The target is a DsrE/DsrF-like family protein from Treponema. The site in question is a lysine-rich surface made of helices and a short loop, and the binder is an antibody Fv.

Target sequence: MHYKVLFRIEKFNLIDKLKHKITNYKRYCEELGDTAEIEVVFAGDVVKYFESLENDFTDSGLDIALCHNALTGQNMPDINYKNIRTVRAGIGEIISRKAEGFIEYTIE

Starting design: VH: QVQLVQSGAEVKKPGASVKVSCKASGYTFTSKDMHWVRQAPGQGLEWMGYIDLEDGDTKYNEKFRGKATMTSDTSASTAYMELSSLRSDDTAVYYCARDGESPFVDGYWGQGTTVTVSS VL: DIVMTQSPSTLSASVGDRVTITCKASQDILSYLAWYQQKPGKAPKLLISDATTLQSGVPSRFSGSGSGTEFTLTISSLQPDDFATYFCQQNYTDPLTFGQGTKLEIK

Predicted complex (target, then binder):
Amino acid sequence: MHYKVLFRIEKFNLIDKLKHKITNYKRYCEELGDTAEIEVVFAGDVVKYFESLENDFTDSGLDIALCHNALTGQNMPDINYKNIRTVRAGIGEIISRKAEGFIEYTIE
Amino acid sequence: QVQLVQSGAEVKKPGASVKVSCKASGYTFTSKDMHWVRQAPGQGLEWMGYIDLEDGDTKYNEKFRGKATMTSDTSASTAYMELSSLRSDDTAVYYCARDGESPFVDGYWGQGTTVTVSS
Amino acid sequence: DIVMTQSPSTLSASVGDRVTITCKASQDILSYLAWYQQKPGKAPKLLISDATTLQSGVPSRFSGSGSGTEFTLTISSLQPDDFATYFCQQNYTDPLTFGQGTKLEIK
């Protein structure tokens, strides 16, 4: 099977949980012979993690979407670099991807 | 009503092990992580780690790595924390605490389990 | 590890007093700070989450303020039930860490 999965995260202190969930999901897919297209939407103070682009998500093979309003709220510029892109609204990105068959998993 | 009920007090000799239980009720057991916190006599609180009850993944405070082992039994809605190779400085009250909505240790704690290690 | 430093370590006060307890983080923790109250023989009780959010059932005389590295718990008019030990705790990053505690004693 091929799955399309969108992880949603808002809180900075959930970054490690996000990494563990993605790693475990990839392992689960490998064990079953499945593949997954993975997007992560950052919508909240968590975008502060991208003050440094030398981080675990840069060049990760994941599609990284940062909410413009969240970046503005942290006094950060829009970021469009490698696999990292800025989207106008996190909710709009999520809705559009769900219409394309993405399954949303909220990190909370 | 959310409730965490821990197993009773334990008295152990150095070198033994102890397994503390924490039975949860009033919510979906696997929906929240379970943290463990210790408090030595007259001391402050120390975070020991958590277990993700959805997938069994664990994170330990490095201080307790190799000393503590966190497990669960989903069918019994019970989390466990085992201490190995007990020493007298492992004497403390051990709490389970449910992960909160935000921030991540909330207002639902077990009553505490006193572990006394003496020769 | 993030060190949480509380001051004072012990505070003597009378019923009706306004008391202030300070917590300092060794690095920026945004607003990821909680305040707990603990009475002897009891588990800690969460008073305030996210630096300022008063928990359900906690009297309005308790308030939290601060962000970044400095945080304050205030009790506006001390009541007999408020004599206890208070801890701050950061949940910004692992390992989660607690302040050393502030014992609030009756004068």

The target's loop runs from Lys11 to Asn13, and its helices supply residues such as Asp16, His20, Lys21, Asn24, Asp45 and Lys48. Binder residues are marked VH or VL, and all others belong to the target. Numbering is sequential along each chain and follows no antibody scheme. Nothing here has been tested at the bench: structures and effects on binding are all model predictions.

What does a longer acid do in VH D52E? Predicted binding stays about the same. VH Asp52 forms a salt bridge with Lys21, whereas the glutamate hydrogen-bonds to His20, and VH Glu54 loses a hydrogen bond to Tyr105. The changes appear to cancel, and the starting design remains the current lead.

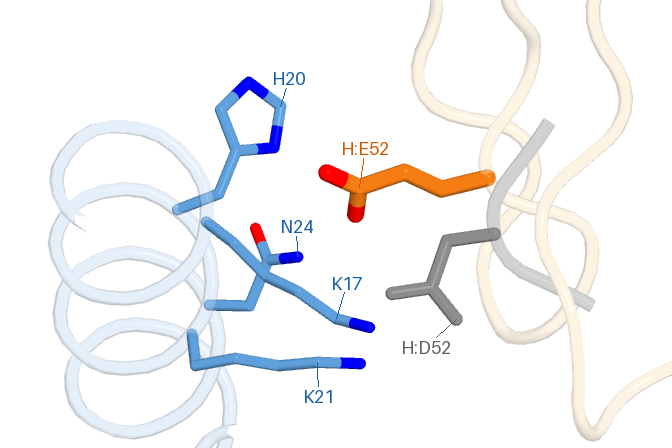
VH D52E near Lys17, His20, Lys21 and Asn24, with the old side chain in gray, the new one in orange and target residues in blue. Dashes in these pictures mark polar contacts in a single prediction; the text counts only contacts that most of the models share.

How does VL Y92M fare, trading a ring for a flexible chain? It is predicted to improve binding and becomes the current lead. Both side chains rest against Phe12, though methionine may adapt to it more easily. Two salt bridges also appear elsewhere, from VH Lys59 to Asp16 and from VL Asp50 to Lys11, so the benefit may not be entirely local.

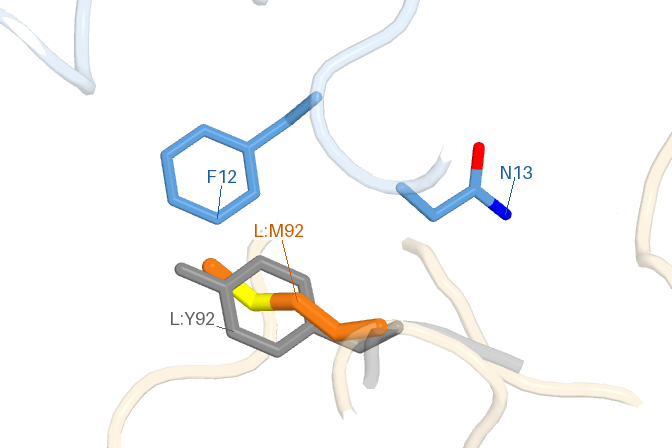
VL Y92M beside the target's Phe12 and Asn13.

What happens when VL D94S removes a charge? Binding is predicted to improve, and the substitution is kept. VL Asp94 sits close to Asp16, another negative residue, while the neutral serine hardly reaches it. Relief from repulsion is the likely explanation: a substitution can help without adding a bond.

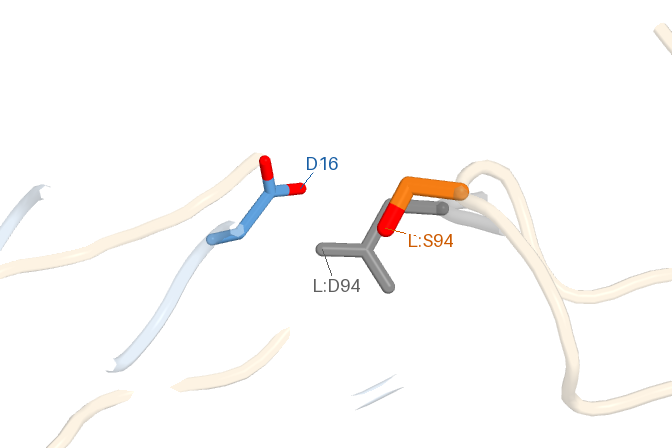
VL D94S beside the target's Asp16.

What about a large aromatic in place of an acid, VH D52W? This is predicted to improve binding, and the variant takes over as the current lead. The salt bridge to Lys21 gives way to tryptophan packing against His20. Around it, VH Asp55 gains a hydrogen bond to His20, VH Asp57 packs against the same histidine, and VH Lys59 settles against Asp16. Glutamate also reaches His20 but brings no benefit, which suggests that the broad ring and these neighboring contacts make the difference.

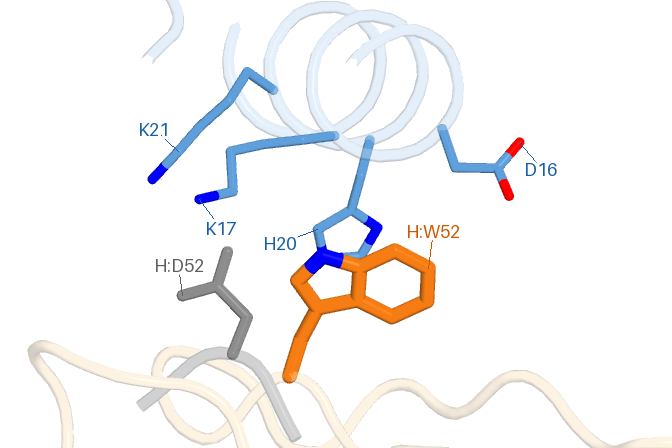
VH D52W with the target's Asp16, Lys17, His20 and Lys21.

What comes of removing a side chain with VL M92G? The model predicts impaired binding, so methionine stays. VL Met92 packs against Phe12, but glycine only grazes Phe12 and Asn13. VL Leu30 picks up a contact with Phe12, apparently too little to compensate.

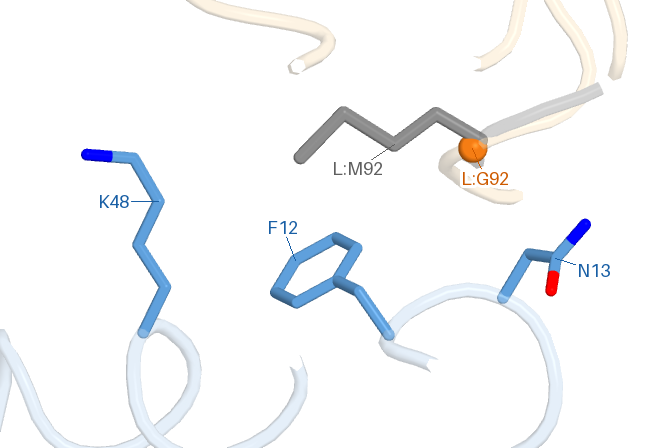
VL M92G with the target's Phe12, Asn13 and Lys48.

How does CDR-H3 respond to VH P103D? Predicted binding is essentially unchanged, and the current lead stands. Proline lies against Asn13 and Leu14, while aspartate finds no lasting partner. VH Lys59 also stops packing against Asp16, but a new hydrogen bond from VH Ser102 to Lys11 may offset the losses.

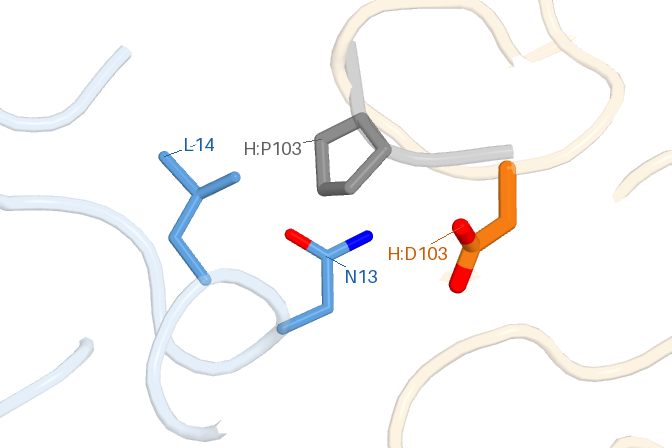
VH P103D beside the target's Asn13 and Leu14.

What does a bigger ring do in CDR-L1, with VL Y32W? It is predicted to impair binding severely and is set aside. VL Tyr32 packs against Lys11, Phe12, Asn13 and Asp45, and hydrogen-bonds to both Asp45 and the backbone of Phe12. Tryptophan keeps most of this but loses both interactions with Phe12. Tyrosine's hydroxyl can donate and accept hydrogen bonds, whereas tryptophan's ring nitrogen only donates, which may be part of the reason.

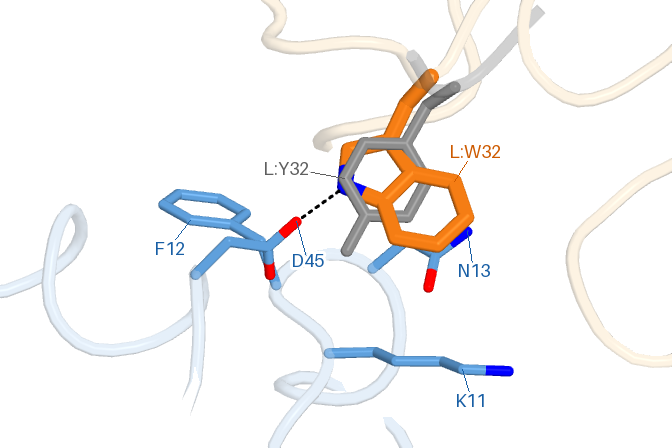
VL Y32W among the target's Lys11, Phe12, Asn13 and Asp45.

And a positive charge at the same position, VL Y32K? Binding is predicted to be greatly impaired, so tyrosine is retained. Lysine could in principle pair with Asp45, but the model cannot place this variant on the target reliably. There are therefore no trustworthy new contacts to compare with tyrosine's network.

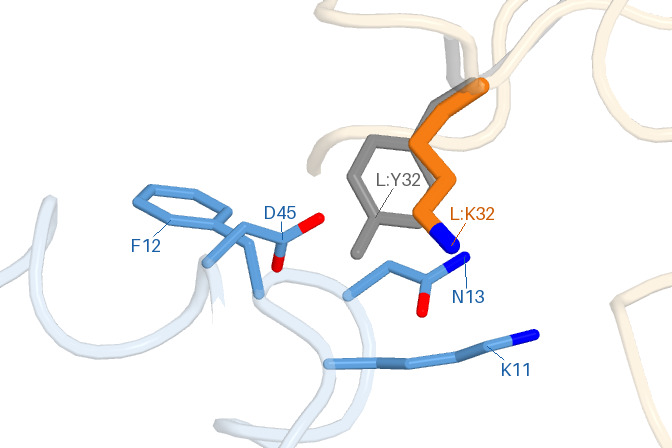
VL Y32K, laid onto the current lead's pose, with the target's Lys11, Phe12, Asn13 and Asp45.

What if nearby VL Leu30 becomes aromatic, through VL L30Y? A large impairment of binding is predicted, and leucine stays. Leucine touches both Asp45 and Lys48, while tyrosine keeps only Lys48. The longer, rigid side chain may fit poorly here, although the lost contact alone hardly explains so large an effect.

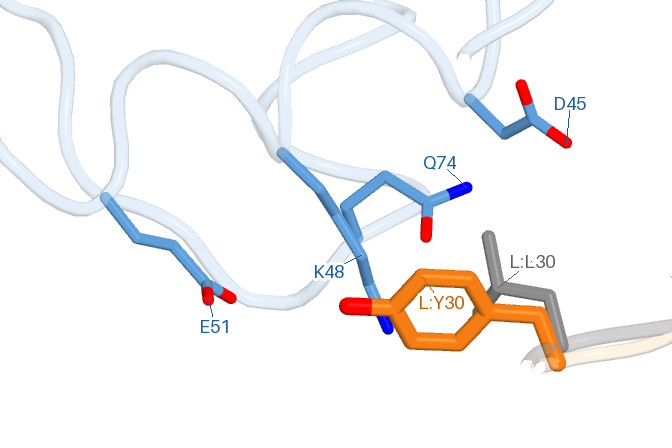
VL L30Y with the target's Asp45, Lys48, Glu51 and Gln74.

Back in CDR-H2, how does the neutral amide of VH D55Q compare? It is predicted to impair binding and is dropped. VH Asp55 hydrogen-bonds to His20 and Asn24, but glutamine holds only Asn24. The short carboxylate seems better placed to link the two.

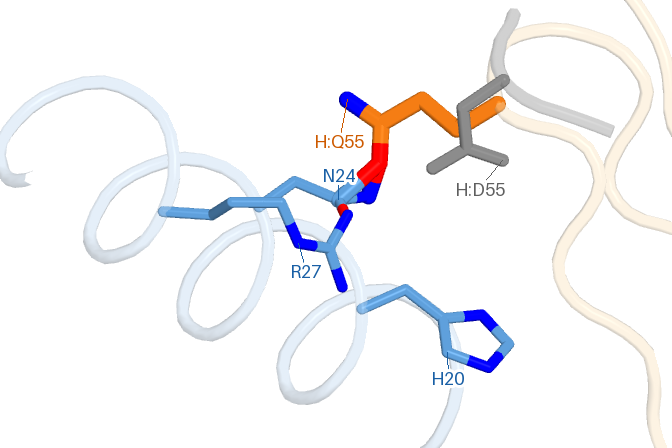
VH D55Q with the target's His20, Asn24 and Arg27.

What does glutamine do in CDR-H3, as VH P103Q? The prediction for binding barely moves, and proline remains. Its packing against Asn13 and Leu14 dwindles to a glancing contact between glutamine and Asn13. Together with the aspartate variant, this suggests that proline's contacts are dispensable.

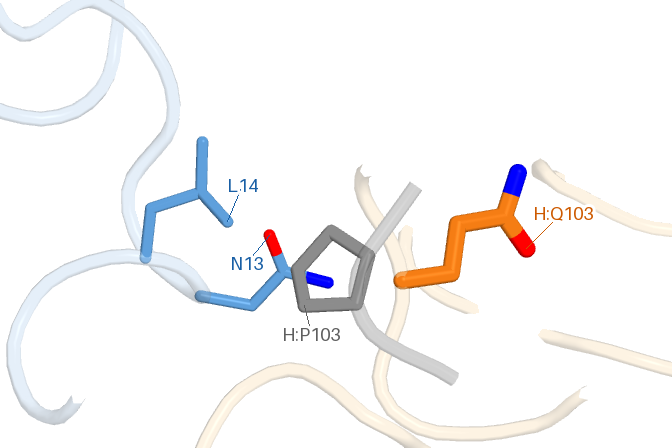
VH P103Q beside the target's Asn13 and Leu14.

How does a smaller ring perform in VL Y32H? The substitution is predicted to impair binding sharply and is not kept. Histidine hydrogen-bonds to Asn13 and Asp45, but packs only against Asn13 and lacks tyrosine's bond to the Phe12 backbone. Elsewhere, VH Asp55 gains packing with His20 and VL Leu30 with Phe12, while VH Lys59 loses its packing with Asp16. Histidine is probably too short to cover what tyrosine does.

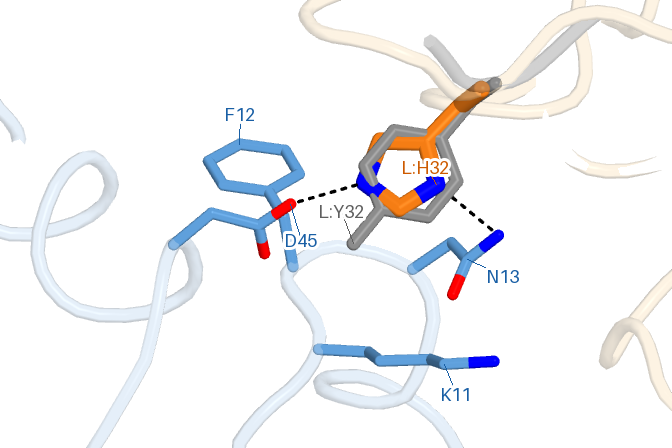
VL Y32H among the target's Lys11, Phe12, Asn13 and Asp45.

What follows when VL D28Y turns an acid into an aromatic? Binding is predicted to be impaired, leaving the current lead in place. The salt bridge from VL Asp28 to Lys48 becomes a packing contact with the same lysine. At this spot, pairing charges appears to be worth more than adding surface.

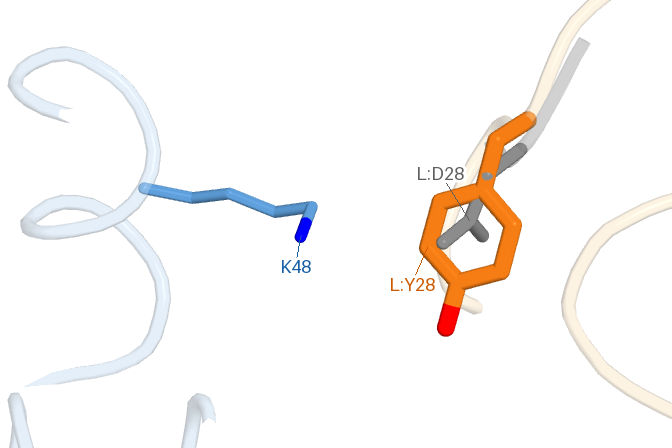
VL D28Y beside the target's Lys48.

What about VL L30F, a ring with no hydroxyl? It is predicted to impair binding, though less than tyrosine does, and leucine is kept. Phenylalanine preserves leucine's contacts with Asp45 and Lys48 and adds Phe12 and Gln74, so the contacts do not explain the result. Both aromatic variants may simply have a less suitable shape than leucine.

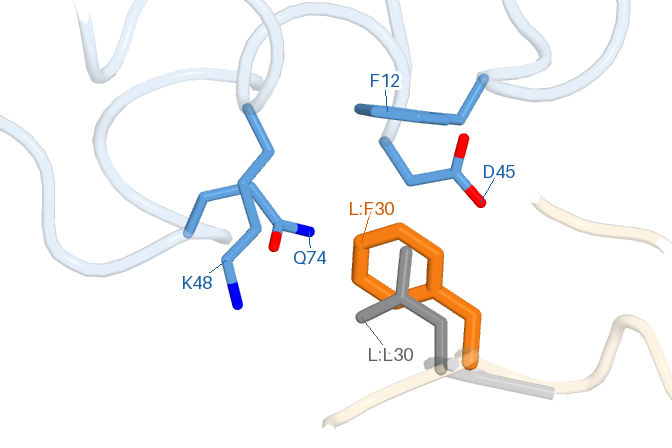
VL L30F with the target's Phe12, Asp45, Lys48 and Gln74.

Does the extra methyl group of VH S102T change anything? Predicted binding holds level, and serine stays. Neither residue keeps a steady contact with the target, so the methyl probably has little to act on.

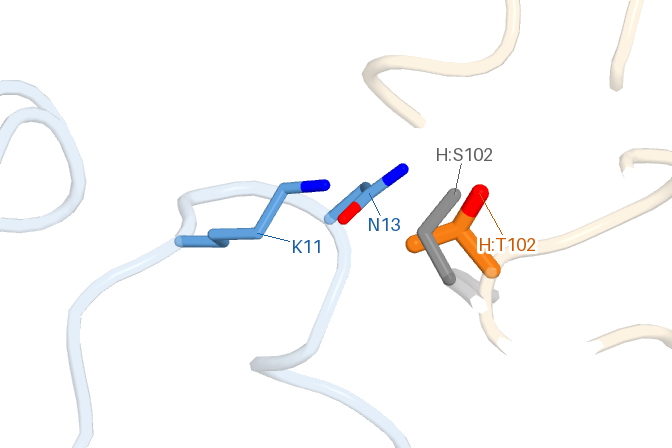
VH S102T near the target's Lys11 and Asn13.

What does more reach in CDR-L2 bring, with VL D50E? No appreciable change in binding is predicted, and the substitution is not adopted. In the current lead, VL Asp50 only brushes Lys11, while glutamate forms a salt bridge with it. The cost of shedding water and ordering two flexible side chains may cancel the attraction.

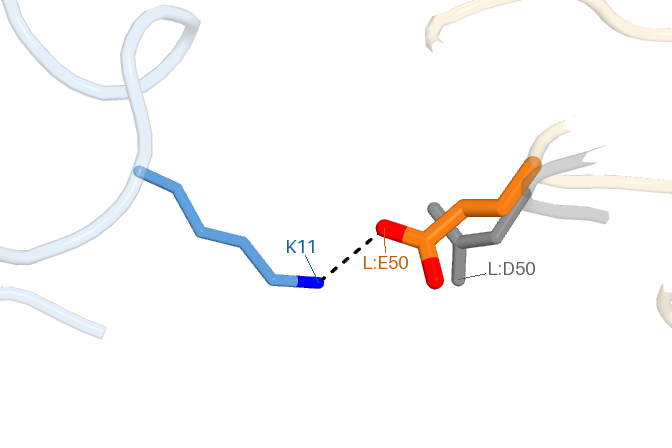
VL D50E beside the target's Lys11.

The best design overall combines VL Y92M, VL D94S and VH D52W. It is predicted to bind far better than the starting design, and its interface is modelled with confidence.

Final design: VH: QVQLVQSGAEVKKPGASVKVSCKASGYTFTSKDMHWVRQAPGQGLEWMGYIWLEDGDTKYNEKFRGKATMTSDTSASTAYMELSSLRSDDTAVYYCARDGESPFVDGYWGQGTTVTVSS VL: DIVMTQSPSTLSASVGDRVTITCKASQDILSYLAWYQQKPGKAPKLLISDATTLQSGVPSRFSGSGSGTEFTLTISSLQPDDFATYFCQQNMTSPLTFGQGTKLEIK

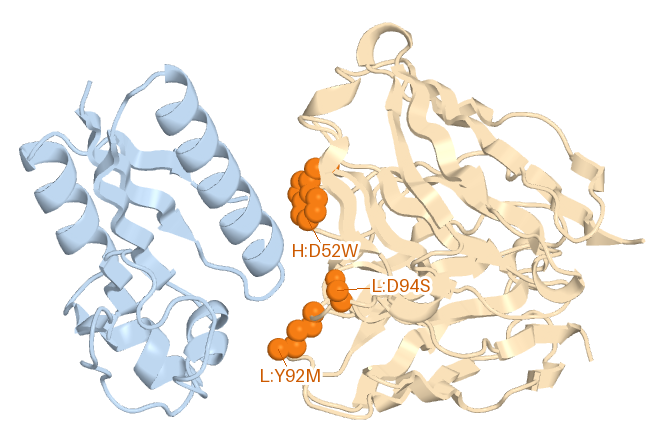
The final complex, with the target in pale blue, the binder in pale orange and the side chains that differ from the start as orange spheres.

Against this target, the predictions strongly favor tyrosine at VL 32, linking the Phe12 backbone to Asp45. Around it, they prefer leucine at VL 30 against Asp45 and Lys48, aspartate at VL 28 to pair with Lys48, and a flexible hydrophobic methionine at VL 92 against Phe12. In CDR-H2, they favor a broad aromatic at VH 52 against His20, with aspartate at VH 55 bonding to His20 and Asn24. Near Asp16, a small neutral residue suits VL 94.

The predictions argue against replacing VL Tyr32, putting rings at VL 28 or VL 30, stripping VL 92 to glycine, swapping VH Asp55 for glutamine, or leaving an acid at VL 94. They are indifferent to the substitutions tried at VH 102, VH 103 and VL 50.